# Fitting a minibinder to an AbiEii/AbiGii family protein

A tryptophan sits in a loop of the target, a nucleotidyl transferase of the AbiEii/AbiGii toxin family, close to a tyrosine and to helices rich in charged residues. The candidate partner is a helical minibinder of 90 residues. All structures and binding effects here are computed predictions, not measurements.

Target sequence: MARTRTPRQALGEHFAEKLHALTRDYGDWPNTRVKDLVDLVLLIENGLAPDGELVDVCRHVFTVRATHALPEEIPDLPPRWDIDYPTQAQGLTNVPADLSSALGFVRDFWQRTIACDHGGRERH

Starting binder: HLKLILEAYEKFKKFPNPEDGLKEVYKIFKENNDPEEYREMKEEMKKEVKKMGVSEEERRKLENFVDYVFDQLEYLLEEEEEEALLSASQ

A model of the two together, with the target as the first chain:
Amino acid sequence: MARTRTPRQALGEHFAEKLHALTRDYGDWPNTRVKDLVDLVLLIENGLAPDGELVDVCRHVFTVRATHALPEEIPDLPPRWDIDYPTQAQGLTNVPADLSSALGFVRDFWQRTIACDHGGRERH
Amino acid sequence: HLKLILEAYEKFKKFPNPEDGLKEVYKIFKENNDPEEYREMKEEMKKEVKKMGVSEEERRKLENFVDYVFDQLEYLLEEEEEEALLSASQ
Repeated sequence: MARTRTPRQALGEHFAEKLHALTRDYGDWPNTRVKDLVDLVLLIENGLAPDGELVDVCRHVFTVRATHALPEEIPDLPPRWDIDYPTQAQGLTNVPADLSSALGFVRDFWQRTIACDHGGRERH
Repeated sequence: HLKLILEAYEKFKKFPNPEDGLKEVYKIFKENNDPEEYREMKEEMKKEVKKMGVSEEERRKLENFVDYVFDQLEYLLEEEEEEALLSASQ
């Protein structure tokens, strides 16, 4: 039988999927998921908490998809996104208008989130 | 199914930008509304690509293309579900 996810679990899963898509390298094919950066900003603004449960959800999604490792730092994005991002952010009141601000906002959230990872920081 | 992906790959290379290529590939596959089927098709096609008698470089390009296409289709379905949920909340 299908299981009903809580709204909080759905937000965490959406964040994890968007983060995975944002950081995916397709080799010769350009990552064009500029809207995923916008969506990450909106998910954070919609109340997603930077906590260990989110790290666990992200680790699960990245493990299932098995294409690349969960990043400790969100990498630089393609330079042409400086042009593409403002178009996707146009008309959105609470979304930064420029790429650097949006990426910085998401990077700060992610740094705070991974700092909550109990399993990763206490290694001996 | 491999033949279909190879034809899409050759068409995709001819487009001046990736968005136009993706539109043509989406026409082939958008009738499928089940993300699990996309994931299954992706893995099956990657297995077939690994068996091809081509250079390692060409194999890697085809695997990345398969991942790219099916990931975009799956993301499209997730966006449609998200939009439907937001509309229903009104």

Every swap is made in the binder, and each variant is compared with the working design, the best one so far.

## The middle of helix 4 and its surroundings

Is the Q72N variant worth pursuing for binding? Yes, it is predicted to bind better, and it becomes the working design. The starting binder cannot be placed reliably on the target, whereas this one can, with the shorter amide on helix 4 grazing target T32 and R33. Such light contact does not explain the gain.

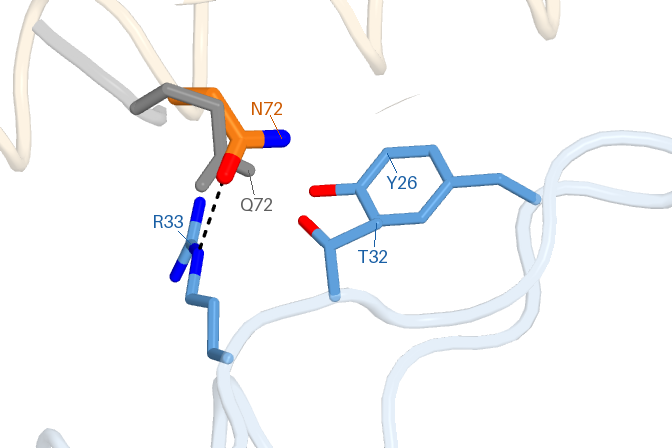
Q72N beside target Y26, T32 and R33, with the old side chain gray, the new one orange and target residues blue. Only one of the repeated predictions is pictured each time, with dashes for its possible hydrogen bonds; only those that persist from model to model count as bonds in the text.

Which way does affinity move with Y68A and N72D? Downward, in the prediction, and no reliable pose remains. Alanine removes the ring that lies against target Y26 and W29, while aspartate adds a charge near target T32 and R33. Lost aromatic packing is a plausible cause, but either swap could be responsible.

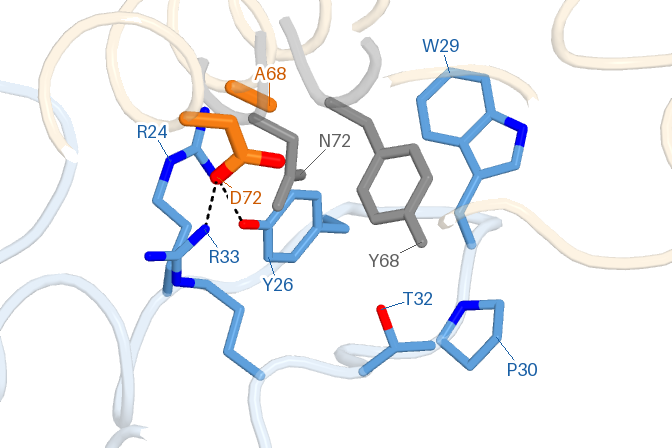
Y68A and N72D near target Y26, W29, T32 and R33.

Could you check whether E19D with E82K gives the target a stronger partner? No, the predicted partner is equivalent. On helix 2, residue 19 goes from grazing target T32 to resting against it, and residue 82 on helix 4 does likewise with target H14. Binder N64 also gains a hydrogen bond to target D28, yet the added contacts bring no net benefit.

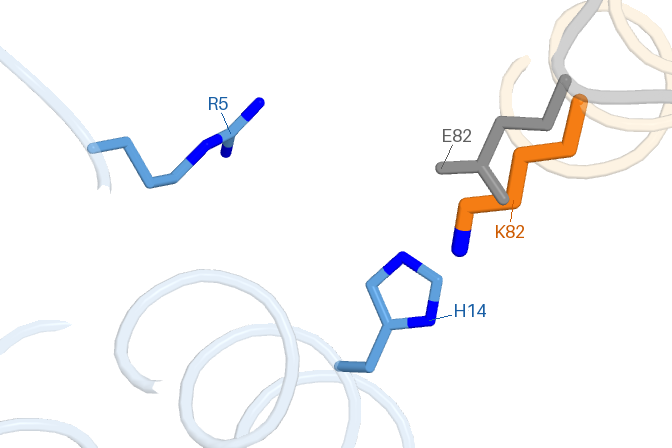
E82K beside target R5 and H14.

## Along the target's aromatic loop

Is the variant with E19Y and N64M predicted to be the better binder? No, it is predicted to be comparable. The new tyrosine lies against target T32 and R80, and methionine on helix 4 adds target W29 to asparagine's contact with Y26. The binder also shifts, so the larger side chains may simply trade one fit for another.

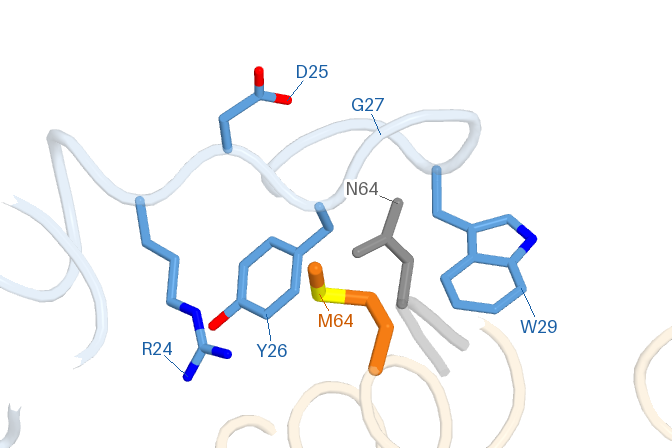
N64M near target Y26, G27 and W29.

Are Y68F and Y75N worth pursuing together? Not for binding, which is predicted to stay about the same. Phenylalanine keeps target Y26 and W29 and adds P30. Farther along helix 4, asparagine preserves tyrosine's contact with target R33 and hydrogen-bonds to it. The swaps may both be neutral, or they may cancel.

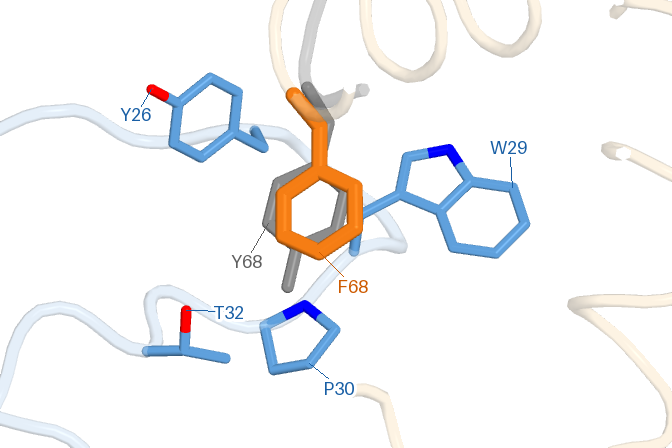
Y68F among target Y26, W29, P30 and T32.

Where does affinity go with K61S and Y68L? Nowhere; the computed affinity holds roughly steady. Early in helix 4, lysine only brushes target D28 and W29, whereas serine hydrogen-bonds to W29. Leucine keeps target Y26 but loses W29, so a gain at one position may offset a loss at the other.

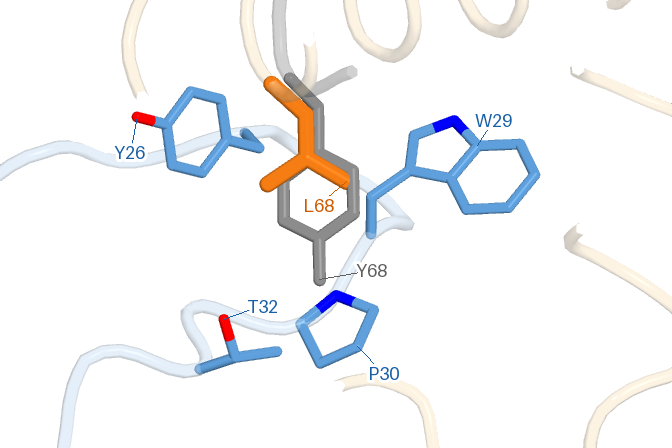
Y68L among target Y26, W29, P30 and T32.

Can you tell whether F12V with D71Q makes a stronger partner than the working design? No, a weaker one is predicted, with no dependable placement. Valine replaces a helix 1 ring that rests on target W29. Glutamine removes the charge from a helix 4 residue that forms a salt bridge with target R24 and a hydrogen bond with Y26. Either loss could matter.

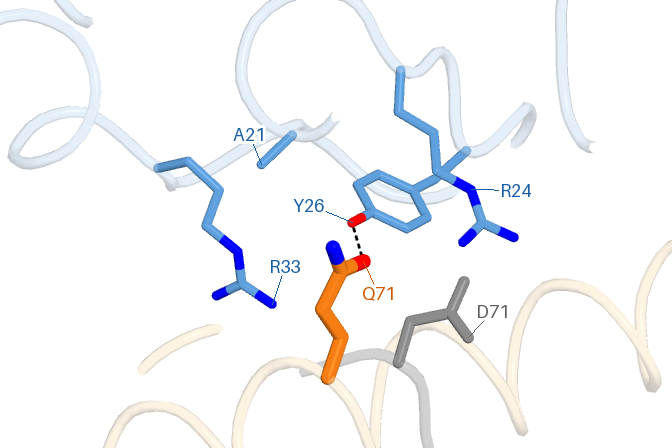
D71Q near target A21, R24, Y26 and R33.

Is the F65I variant predicted to be the better binder? No, it is predicted to be worse, and the complex becomes uncertain. Binder F65, on helix 4, lies against target W29. This lone swap suggests that being hydrophobic is not enough here: branched isoleucine probably cannot match the broad surface a ring offers tryptophan.

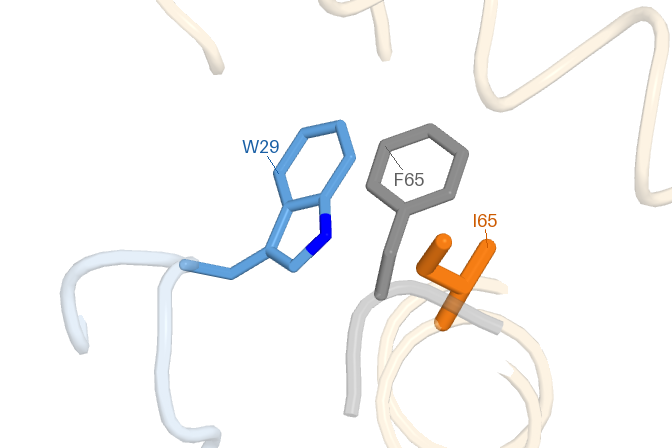
F65I beside target W29.

Is the variant with K61H and Y68F worth pursuing? Yes, it is expected to bind better, and both swaps join Q72N in the working design. Where lysine only skims the loop, histidine settles against target D28 and W29, with a hydrogen bond to the former and a backbone hydrogen bond to the latter. Phenylalanine adds target P30 and T32 to Y26 and W29. The earlier tie involving Y68F hints that histidine matters, but neither swap is tested alone.

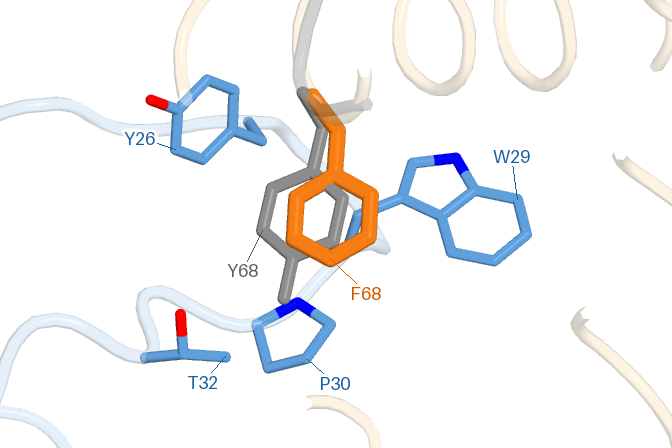
Y68F, here paired with K61H, among target Y26, W29, P30 and T32.

## The far end of helix 4 and the loop's edge

Which direction does affinity take with E79D and L85D? Sharply upward in the prediction, and both swaps are kept. Residue 79 retains its salt bridge to target R33 and stays near the like charge of target D36. Leucine 85 has no steady partner, but aspartate there forms a salt bridge with target R5 and both touches and hydrogen-bonds to target H14. The contacts point toward position 85, although the pair shares the credit.

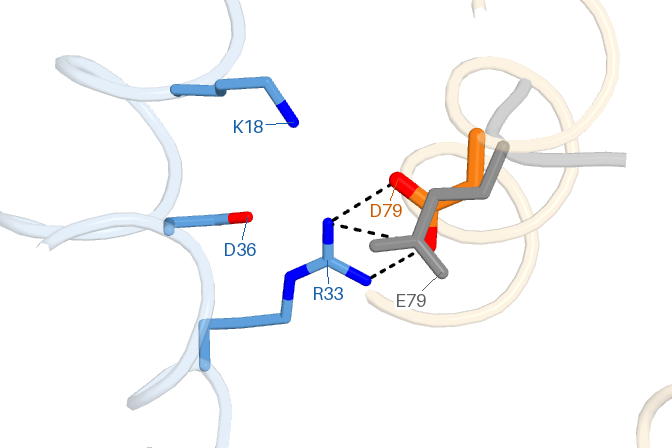
E79D near target K18, R33 and D36.

Could you work out whether F12I with N64F gives the target a stronger partner? No, the modelled partner is far weaker. Isoleucine still meets target W29, and phenylalanine at 64 adds target G27 to Y26, but binder H61 stops packing against target D28. The loop may fit less well, though these modest changes hardly explain so large a drop.

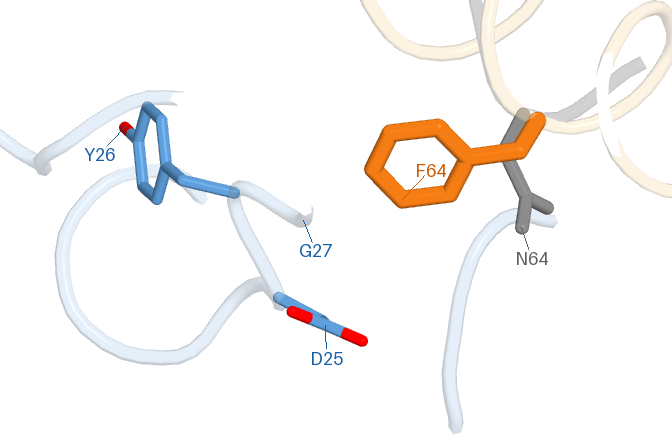
N64F near target D25, Y26 and G27, with the old binder laid onto the new pose.

Is the variant with E82S and D85T predicted to bind better? No, it is predicted to be much worse. Serine loses the salt bridge to target K18 and only grazes H14, while threonine lets go of target R5 and H14. Binder E82 does sit near the like charge of target D39, but any relief from removing it seems outweighed by the lost attractions.

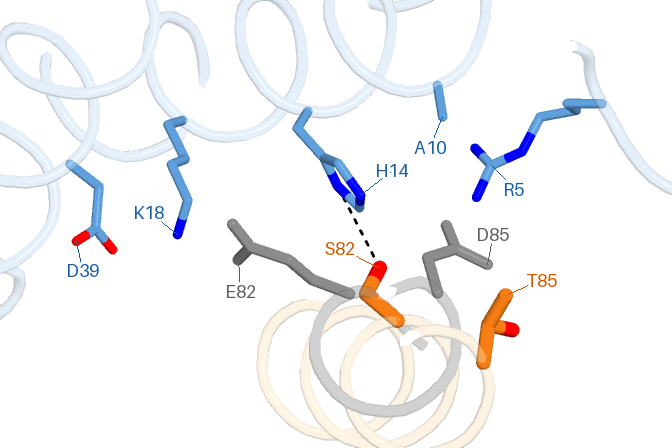
E82S and D85T near target R5, H14, K18 and D39.

## Facing the target's helices

Is Y75T worth pursuing? No, predicted binding is far worse. In the current working design, Y75 hydrogen-bonds to target H20 and nestles among H20, A21, R33 and R65. Threonine only brushes target R33. It has a hydroxyl too, but apparently lacks the reach and surface to fill this space.

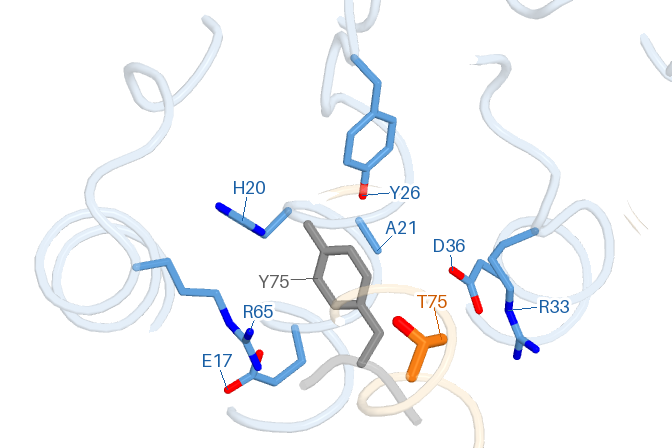
Y75T among target H20, A21, R33 and R65.

Which way does affinity move with K42R and Y75W? Steeply downward, as computed. On helix 3, lysine sits near the like charge of target R24, whereas arginine has no lasting contact. Tryptophan keeps target A21 and R33 but loses H20 and R65, and the binder shifts. The bulkier ring may fit poorly, although its effect is not separated from K42R.

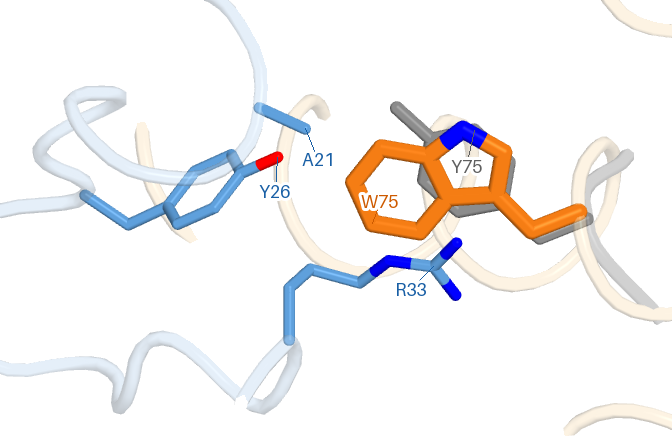
Y75W near target A21, Y26 and R33, with the old binder laid onto the new pose.

Could you check whether D85H makes a stronger partner? No, a weaker one is predicted. Histidine keeps neither the salt bridge to target R5 nor the hydrogen bond to target H14, and binder Y75 loses its packing against target H20. This single swap supports a contribution from aspartate at 85, probably through its negative charge.

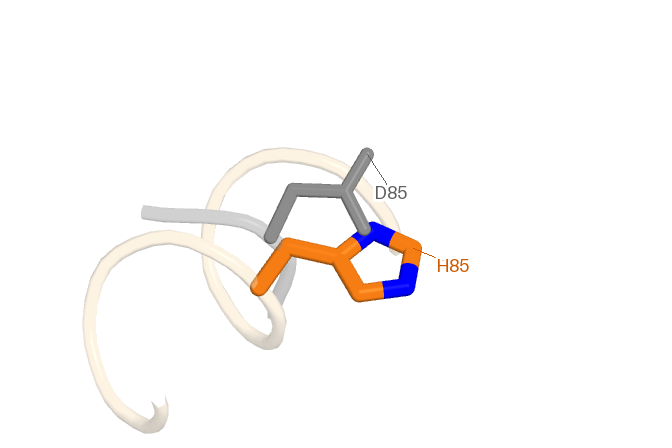
D85H with the old binder laid onto the new pose and no target residue close enough to draw.

## Beside target R24 and Y26

Is the D71E variant predicted to be the better binder? Yes, it is predicted to be better, and it becomes the working design. Glutamate preserves the salt bridge to target R24 and the packing against Y26, while adding a hydrogen bond to Y26 and contact with target T67. Binder N72 gives up its own hydrogen bond to that tyrosine. The extra methylene plausibly puts the same charge in a better place.

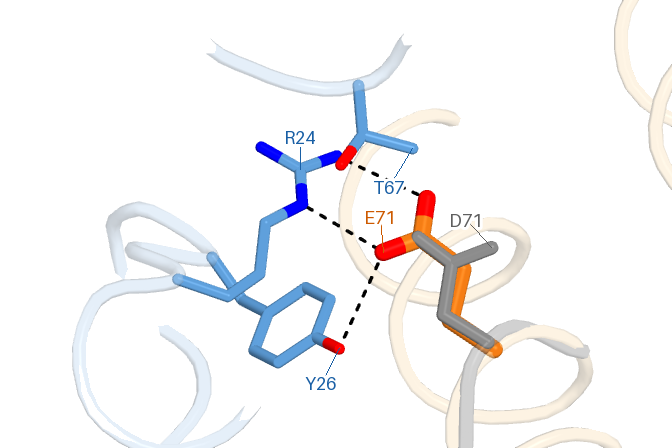
D71E beside target R24, Y26 and T67.

Is the variant with F68Y and E71D worth pursuing? No, it is expected to bind far worse. Tyrosine gains a hydrogen bond to the backbone of target P30 but loses T32. Aspartate keeps target R24 but loses Y26 and T67, and binder H61 separates from target D28. The fall seems larger than undoing D71E would explain, suggesting that the added hydroxyl is also unwelcome in this setting.

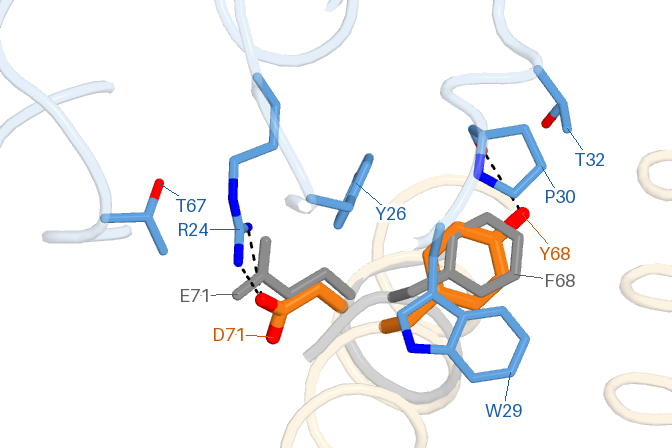
F68Y and E71D near target R24, Y26, P30, T32 and T67.

## The whole interface

The best design carries K61H, Y68F, D71E, Q72N, E79D and L85D. Its interface is modelled with confidence, and it is predicted to bind far better than the start.

Final binder: HLKLILEAYEKFKKFPNPEDGLKEVYKIFKENNDPEEYREMKEEMKKEVKKMGVSEEERRHLENFVDFVFENLEYLLEDEEEEADLSASQ

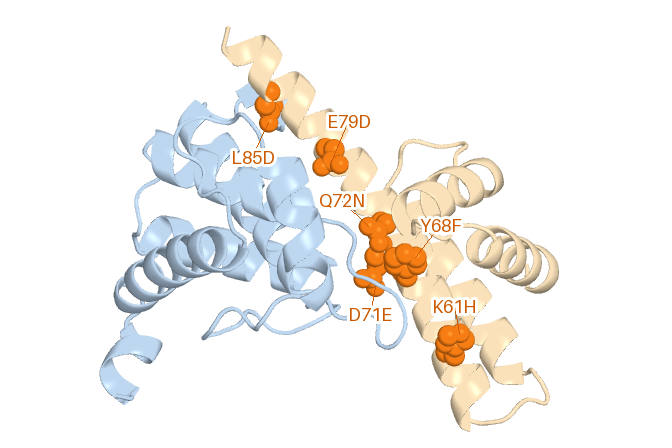
The final complex, with the target pale blue, the binder pale orange and side chains that differ from the start as orange spheres.

The predictions favor aromatic rings at binder positions 12, 65 and 68 around target W29, with F68 and H61 together covering the loop. Mid-helix, they favor glutamate at 71 to reach target R24 and Y26, asparagine over glutamine at 72, and tyrosine at 75 against target H20. At the far end they favor acids, with binder D79, E82 and D85 meeting target R33, K18 and R5, respectively.

They weigh against branched replacements for binder F65 and probably F12, and against removing the acid at 85, alone or with that at 82. Position 75 depends on context: asparagine is tolerated in an early paired swap, but once tyrosine engages the target's helices, variants with threonine or tryptophan there are predicted to bind far worse.